Client: The target is a bacterial iron-binding zinc finger CDGSH type domain-containing protein.

Target sequence: MAEAKIKVLKDGPYEVHGDVELLDAKRNPIPVTERPFYLCRCGHSANKPFCDGSHKEVGFKANGTS

Starting antibody Fv: VH: EVQLVESGGGLVQPGGSLRLSCAASGFTISDYSIHWVRQAPGKGLEWVAYIYEYFSAEDYADSVKGRFTISADTSKNTAYLQMNSLRAEDTAVYYCSRMRSGLDTPDSGPYWGQGTLVTVSS VL: DIQMTQSPSSLSASVGDRVTITCRASQALYNILAWYQQKPGKAPKLLIYAASNLESGVPSRFSGSGSGTDFTLTISSLQPEDFATYYCQSWFFGFTFGQGTKVEIK

Backbone model:
Amino acid sequence: MAEAKIKVLKDGPYEVHGDVELLDAKRNPIPVTERPFYLCRCGHSANKPFCDGSHKEVGFKANGTS
Amino acid sequence: EVQLVESGGGLVQPGGSLRLSCAASGFTISDYSIHWVRQAPGKGLEWVAYIYEYFSAEDYADSVKGRFTISADTSKNTAYLQMNSLRAEDTAVYYCSRMRSGLDTPDSGPYWGQGTLVTVSS
Amino acid sequence: DIQMTQSPSSLSASVGDRVTITCRASQALYNILAWYQQKPGKAPKLLIYAASNLESGVPSRFSGSGSGTDFTLTISSLQPEDFATYYCQSWFFGFTFGQGTKVEIK
Repeated sequence: MAEAKIKVLKDGPYEVHGDVELLDAKRNPIPVTERPFYLCRCGHSANKPFCDGSHKEVGFKANGTS
Repeated sequence: EVQLVESGGGLVQPGGSLRLSCAASGFTISDYSIHWVRQAPGKGLEWVAYIYEYFSAEDYADSVKGRFTISADTSKNTAYLQMNSLRAEDTAVYYCSRMRSGLDTPDSGPYWGQGTLVTVSS
Repeated sequence: DIQMTQSPSSLSASVGDRVTITCRASQALYNILAWYQQKPGKAPKLLIYAASNLESGVPSRFSGSGSGTDFTLTISSLQPEDFATYYCQSWFFGFTFGQGTKVEIK
């Protein structure tokens, strides 16, 4: 069975590795175009749920671990 | 056209340091994952590190963690590999690459430089 | 880091032969695996991505298969330009290469 790993980047998005399926609120698949892929953590992406670099522009700070 | 050009290789003593450069043209380096891959003389390929500046992502092979640092300077469109505490086993040709990152997208790469030789010898 | 083990380490073959190279990962990759060809003094060339997708411009005699931990690169009819070293690479966390398989002319 393939293992999934999520790396929580310091001051940045979640980096998702492995065969992970994203679903919308109605359980429909959300396509991913690359692997690993990056999910918004800062809440400011214009392309949610995916990171678009907004974490840098808003000065998002988080230690990467918790 | 997409090009990557490595430079900065040379002869260095064990314990020494060296910084490699990967100058990119034809694309913005921060928009892609940039990898360093090395190949010791007569040996196989070994992945070393990557940086994806857009996402603030980087990671390293276990063999170089704590000794090597990957970085990028977007104003010069150049990636760097700072190599410290060099050992004889670090002797290799070092390639930089924009590896294919898209699953089914055109123009994802891969693109490789021609390599730069690092020799660690006393 | 994921370990990638290729078999065989080298092989001798004749033009027209069917050649099969295997790659085993130390943990499941699903289909996130690539195959490369490298000739002496040259940078590697991508052949197959996502285990079975043929890269643009690569001849159709190359094919990839497998999932999980076991993957195969097949050359259906070996050509003179195919004598090279072949590498698999994990794209799952750590991007590790296999140790290589050298294909030599018999």

Consultant: Every structure and binding effect here is a computational prediction, not a laboratory measurement.

Client: Numbering sequentially along the heavy chain (HC) and light chain (LC), what do HC E53V and LC F92T do?

Consultant: They are predicted to destabilize the complex. In the template, the best design so far, HC E53 in CDR-H2 makes a backbone hydrogen bond to target K56, and LC F92 in CDR-L3 rests against target E3, K5, H17 and G18. Threonine probably covers less of that patch, but the variant has no reliable placement to show it.

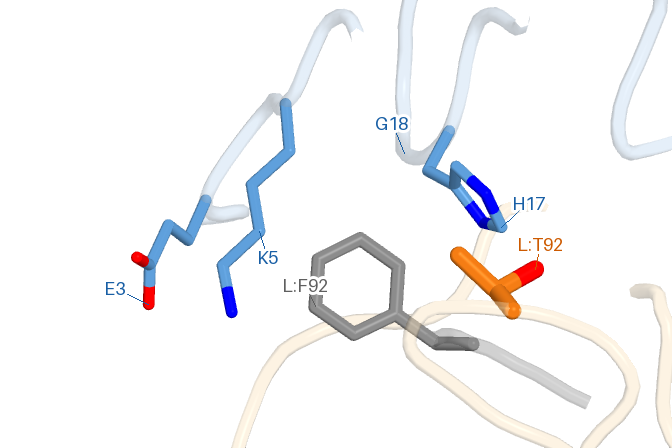
LC F92T beside target E3, K5, H17 and G18, with the old side chain gray, the new one orange and target residues blue. Dashes in these pictures mark polar contacts in a single prediction; the text follows the consensus of the predictions, so the two can differ.

Client: What about HC G102N with LC F92P?

Consultant: The pair ranks worse. HC G102 in CDR-H3 only grazes target T33 and E34, while proline removes the LC F92 ring and restricts the backbone. The binding position is uncertain, so either mutation could be responsible.

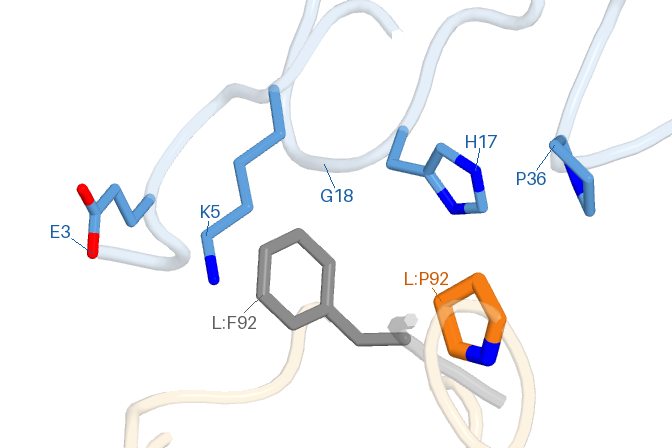
LC F92P near target E3, K5, H17, G18 and P36.

Client: Next come LC Y30S and I32Y, in CDR-L1.

Consultant: These are expected to enhance affinity, and they become the template. LC S30 hydrogen-bonds to target D19, where tyrosine simply packed. LC Y32 keeps isoleucine's contact with target R35, reaches A2 and G18, and hydrogen-bonds to D19 and the G18 backbone. Hydroxyls suit an acidic partner, which plausibly outweighs a lost backbone bond between HC L103 and target T33.

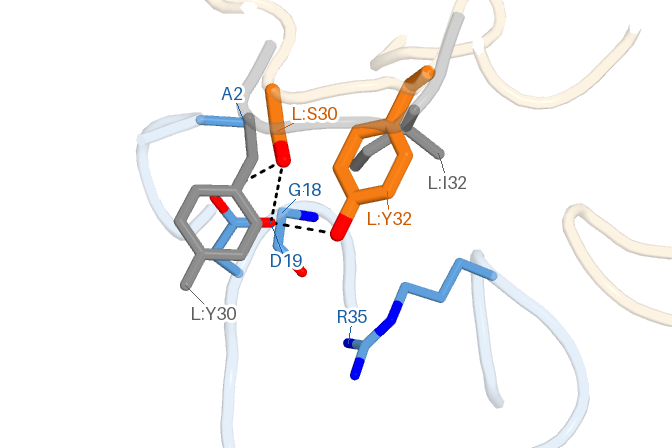
LC Y30S and I32Y with target A2, G18, D19 and R35.

Client: How do HC Y54E and A57L fare in CDR-H2?

Consultant: The modelled interaction gets much weaker. HC Y54 lies against target D52 and bonds to its backbone, and HC A57 touches target Y38. Glutamate may repel D52 and leucine may crowd the site, though without a dependable structure both are guesses.

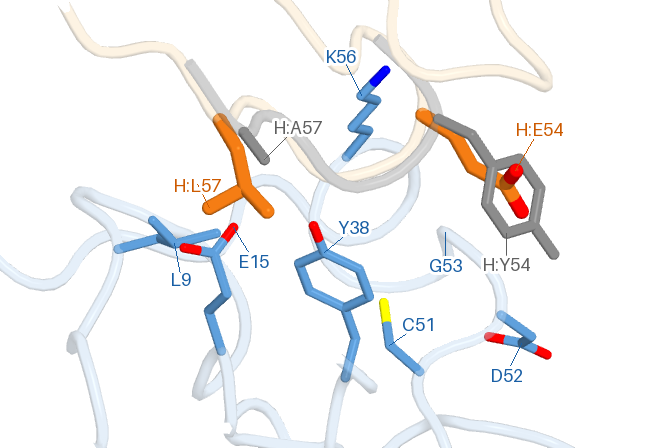
HC Y54E and A57L, laid onto the earlier pose, near target L9, E15, Y38, D52 and K56.

Client: And HC Y52R with LC F92Y?

Consultant: They are predicted to stabilize the complex and are carried forward. HC Y52 in CDR-H2 hardly reaches target E34, whereas the long, positive arginine forms a salt bridge with it. LC Y92 preserves the ring's packing on target A2, K5, H17 and G18 and adds a hydrogen bond to the E3 backbone. Either addition could explain the gain.

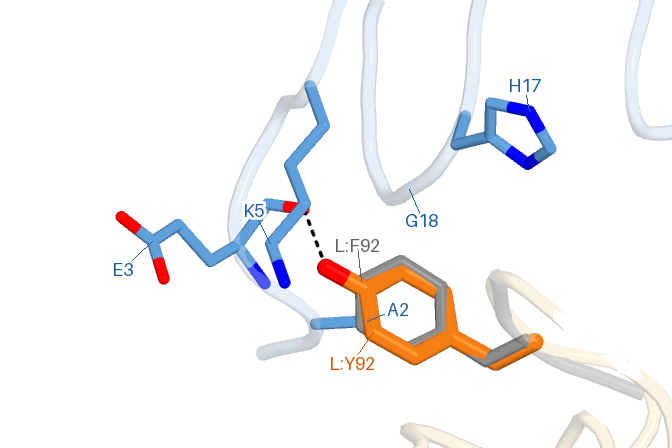
LC F92Y with target A2, E3, K5, H17 and G18.

Client: What happens with HC S56I and D59Y?

Consultant: They are predicted to be severely damaging, and no convincing complex emerges. In CDR-H2, HC S56 hydrogen-bonds to target H55 and HC D59 forms a salt bridge with target K7. Isoleucine lacks the hydroxyl and tyrosine lacks the charge, so both interactions are probably lost.

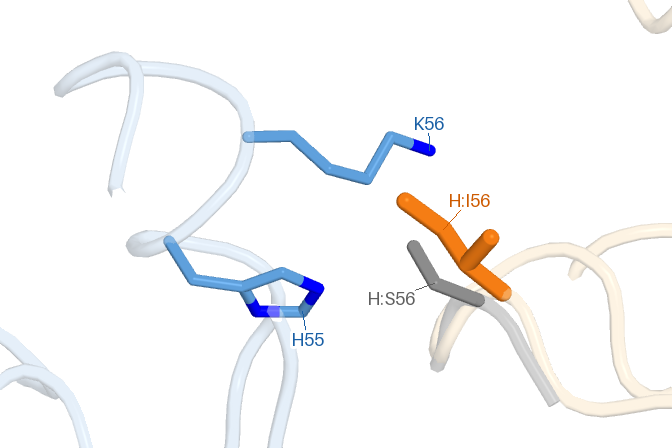
HC S56I beside target H55 and K56.

Client: Take LC Q27V and Y32V.

Consultant: That variant ranks worse. LC Q27 in CDR-L1 hydrogen-bonds to target K5, while valine makes no lasting contact. LC V32 still touches target R35 but gives up tyrosine's packing on A2 and G18 and its hydrogen bonds to D19 and R35. Valine seems too short and nonpolar for these partners.

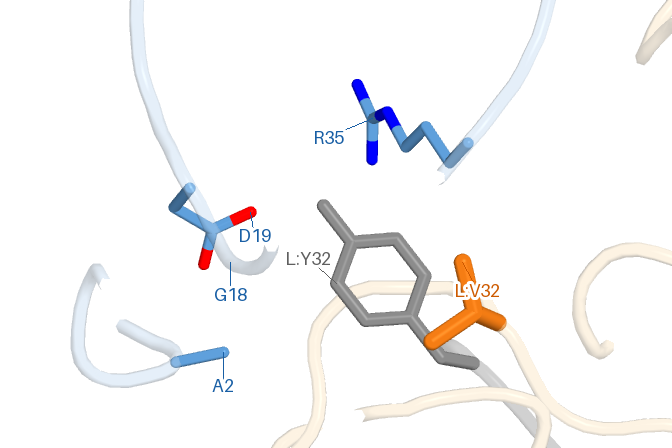
LC Y32V with target A2, G18, D19 and R35.

Client: What of HC Y54H with F55M?

Consultant: The modelled interaction gets stronger, making this the template. HC H54 keeps the bond to the target D52 backbone and shifts its packing from D52 to G53. HC M55, like phenylalanine, lies against target Y38 and C51. LC Q27 loses its bond to target K5. Flexible methionine may fit better, but the contacts don't explain the gain.

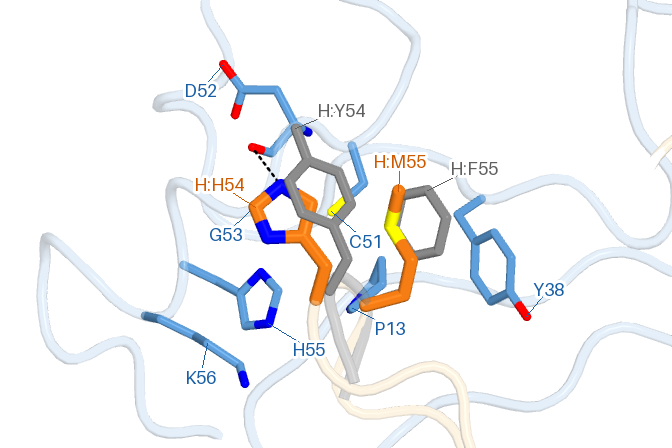
HC Y54H and F55M near target Y38, C51, D52 and G53.

Client: Suppose phenylalanine returns, with HC M55F and LC Y92F?

Consultant: That is expected to reduce affinity. HC F55 touches the same target residues as methionine, but LC F92 has no hydroxyl and loses the bond to the target E3 backbone. HC H54 also leaves target G53, and HC S101 loses a backbone bond to target R35. The hydroxyl may matter, though this round doesn't isolate it.

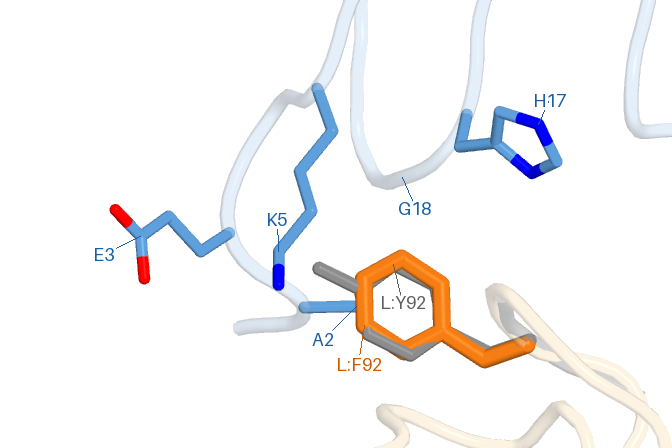
LC Y92F with target A2, E3, K5, H17 and G18.

Client: How about HC H54A and M55P?

Consultant: They are predicted to destabilize the complex greatly, leaving its arrangement unresolved. Alanine offers little to replace histidine against target D52 and G53. Proline may both distort CDR-H2 and forfeit methionine's reach to target Y38 and C51.

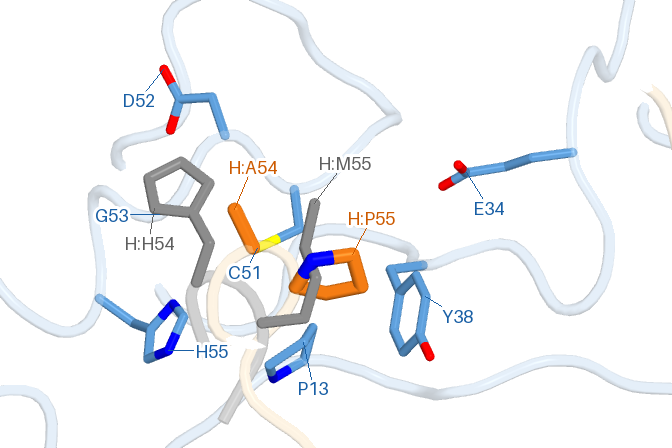
HC H54A and M55P, laid onto the earlier pose, near target Y38, C51, D52 and G53.

Client: What follows from HC R52T and S101H?

Consultant: The variant ranks far worse and cannot be placed with confidence. Threonine cannot reproduce the HC R52 salt bridge to target E34. HC S101 in CDR-H3 bonds to target R35 backbone to backbone, which histidine could also do, although its bulk might displace the loop.

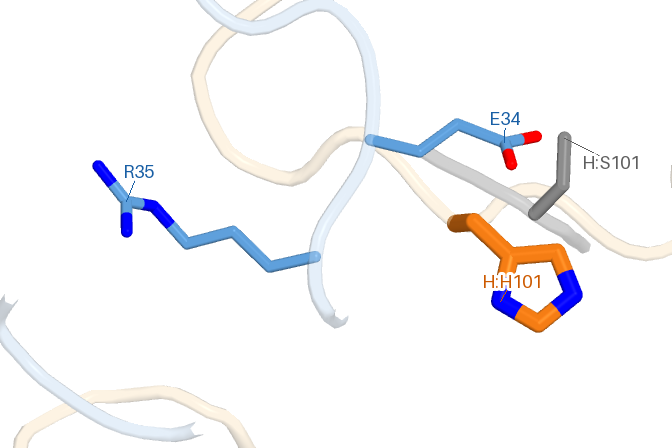
HC S101H beside target E34 and R35.

Client: And HC L103F together with LC Y92L?

Consultant: The modelled interaction gets weaker. HC F103 in CDR-H3 reaches target R35, where leucine had no stable contact. LC L92, however, retains only target A2 and H17, losing G18 and the bond to the E3 backbone. That shallow coverage suggests the patch prefers a broad ring.

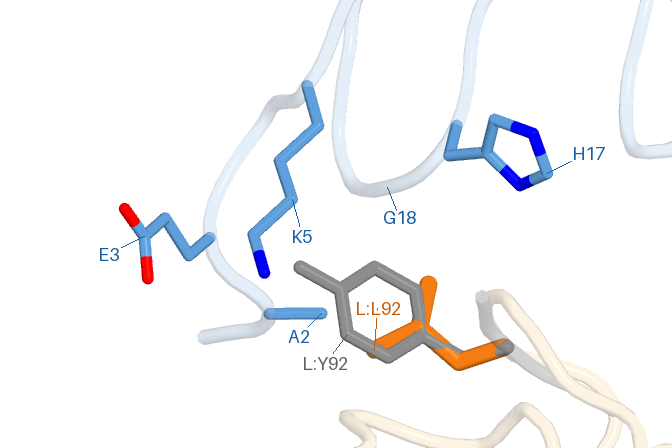
LC Y92L with target A2, E3, K5, H17 and G18.

Client: What do HC A57I and LC L29V give?

Consultant: They are expected to reduce affinity sharply. LC position 29 in CDR-L1 only brushes target A2 either way. HC I57 adds target P13 to its Y38 contact, and HC Y50 gains a bond to Y38. But HC E53 loses its backbone bond and salt bridge to target K56, HC H54 loses its bond to target D52, and HC D59 approaches the like-charged target E15. The branched isoleucine probably pushes CDR-H2 out of position.

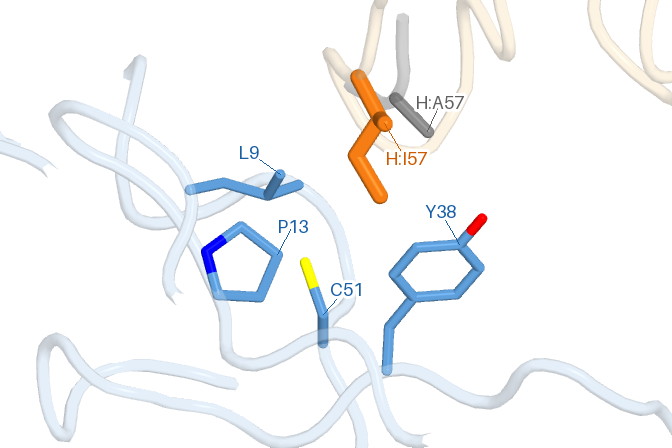
HC A57I near target L9, P13, Y38 and C51, with the old binder laid onto the new pose.

Client: Consider HC R52S with D59N.

Consultant: This is predicted to be highly damaging, with no trustworthy binding position. Both mutations remove a charge, one paired with target E34 and the other with target K7. Asparagine is nearly aspartate's shape, so the result points toward the salt bridges, without separating their contributions.

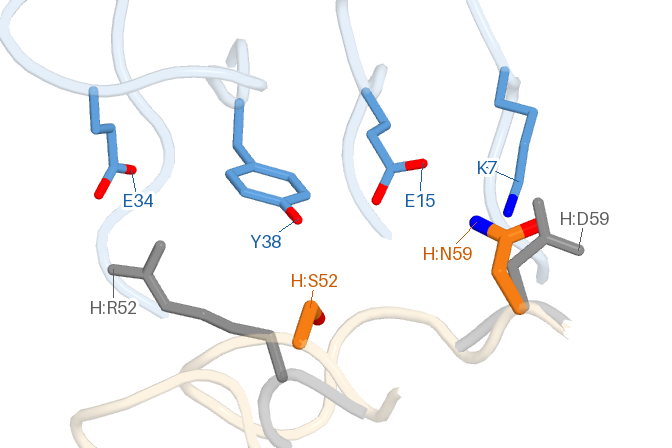
HC R52S and D59N, laid onto the earlier pose, near target K7, E15, E34 and Y38.

Client: How do HC D104E and LC A28D compare?

Consultant: They are predicted to be tolerated, ranking about level, and the template stays. HC E104 in CDR-H3 just reaches target T33, where aspartate had no consistent partner. LC D28 in CDR-L1 turns a glancing contact with target M1 into packing and a bond to its backbone. Lost bonds from HC S101 to target R35 and LC Y32 to target G18 may offset that.

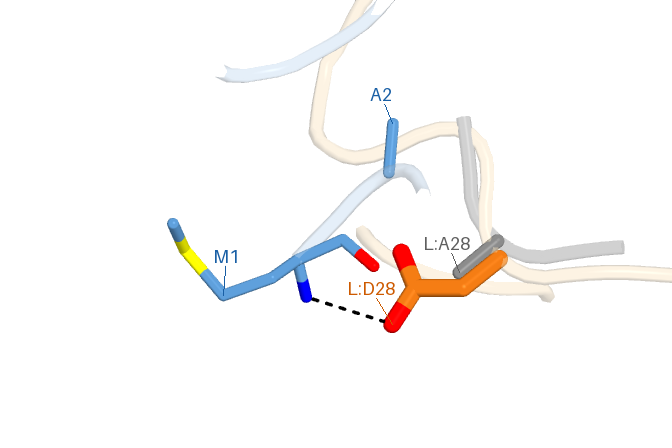
LC A28D beside target M1 and A2.

Client: What about LC A28V with Y32V?

Consultant: The pair ranks worse. LC V28 sits more closely on target M1 and A2, but LC V32 touches only target R35, losing all of tyrosine's hydrogen bonds. HC S101 also loses its bond, while HC S56 and L103 gain bonds to target K56 and T33, respectively. Both rounds with LC Y32V fall behind, which suggests the tyrosine matters.

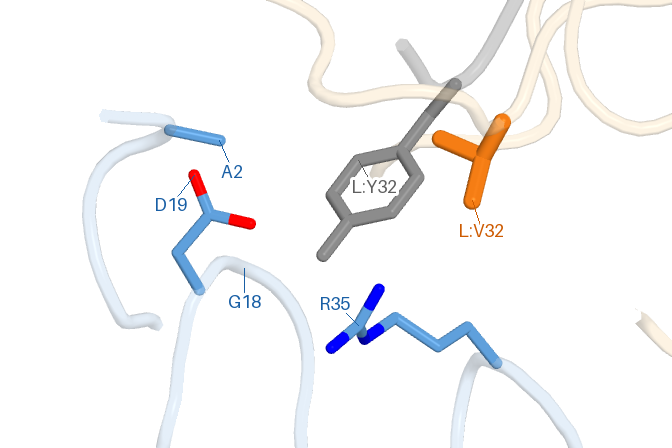
LC Y32V near target A2, G18, D19 and R35.

Client: And HC H54K with LC F93W?

Consultant: They are predicted to be advantageous and join the template. HC K54 packs against target D52, giving up histidine's bond to that backbone and its G53 contact. LC W93 in CDR-L3 lies on target K5 and H17, as phenylalanine did. A positive charge near aspartate or a larger ring could help, but no salt bridge appears and the contacts leave the gain unexplained.

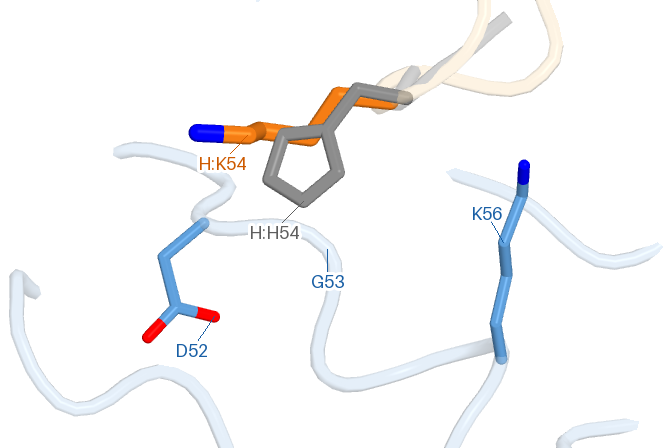
HC H54K beside target D52, G53 and K56.

Client: What is the effect of HC S56Y and A57Y?

Consultant: The modelled interaction gets far weaker. HC Y56 packs on target K56 in place of serine's bond to H55. HC Y57 leaves target Y38 for K7, L9 and E15, hydrogen-bonding to K7. Meanwhile HC R52, K54 and E58 lose contacts with target Y38, D52 and K7, respectively. The rings seem to gain contacts by dislodging their neighbors.

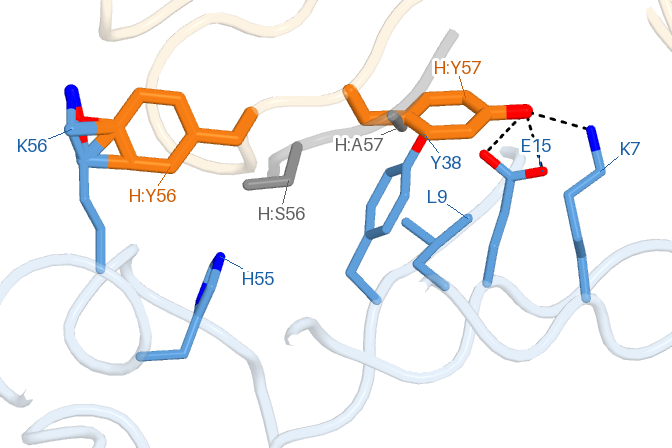
HC S56Y and A57Y with target K7, L9, E15, Y38, H55 and K56.

Client: Which design is best overall?

Consultant: The one carrying HC Y52R, Y54K and F55M with LC Y30S, I32Y, F92Y and F93W. It ranks far better than the start, though its predicted interface is only moderately confident.

Final sequence: VH: EVQLVESGGGLVQPGGSLRLSCAASGFTISDYSIHWVRQAPGKGLEWVAYIREKMSAEDYADSVKGRFTISADTSKNTAYLQMNSLRAEDTAVYYCSRMRSGLDTPDSGPYWGQGTLVTVSS VL: DIQMTQSPSSLSASVGDRVTITCRASQALSNYLAWYQQKPGKAPKLLIYAASNLESGVPSRFSGSGSGTDFTLTISSLQPEDFATYYCQSWYWGFTFGQGTKVEIK

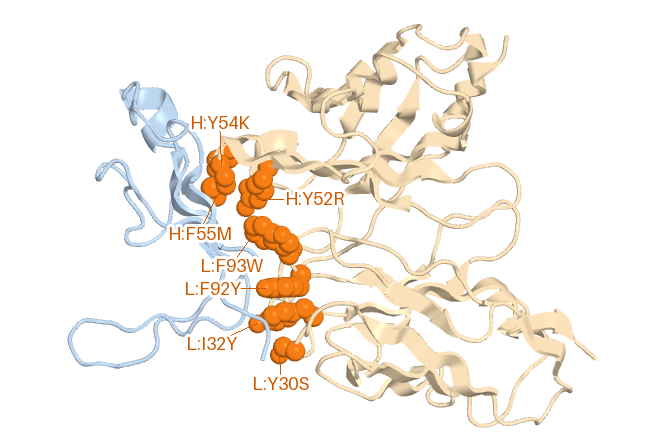
The final complex, with the target pale blue, the binder pale orange and side chains that differ from the start as orange spheres.

Client: What does this target want from a binder?

Consultant: The predictions favor a CDR-H2 with complementary charges: HC R52 for target E34, HC E53 for target K56 and HC D59 for target K7. HC Y50 and S56 supply hydroxyls for target E15 and H55, HC K54 lies beside target D52, and the nonpolar HC M55 and small A57 meet target Y38.

On the light chain, they favor hydroxyls at LC S30 and Y32 for target D19, and broad rings at LC Y32, Y92 and W93 across target A2, K5, H17, G18 and R35.

They disfavor bulk at HC 56 and 57, neutralizing HC R52 or D59, acid at HC 54, proline at HC 55 and nonaromatic replacements at LC 32 and 92. Because the mutations come in pairs, each single preference remains an inference.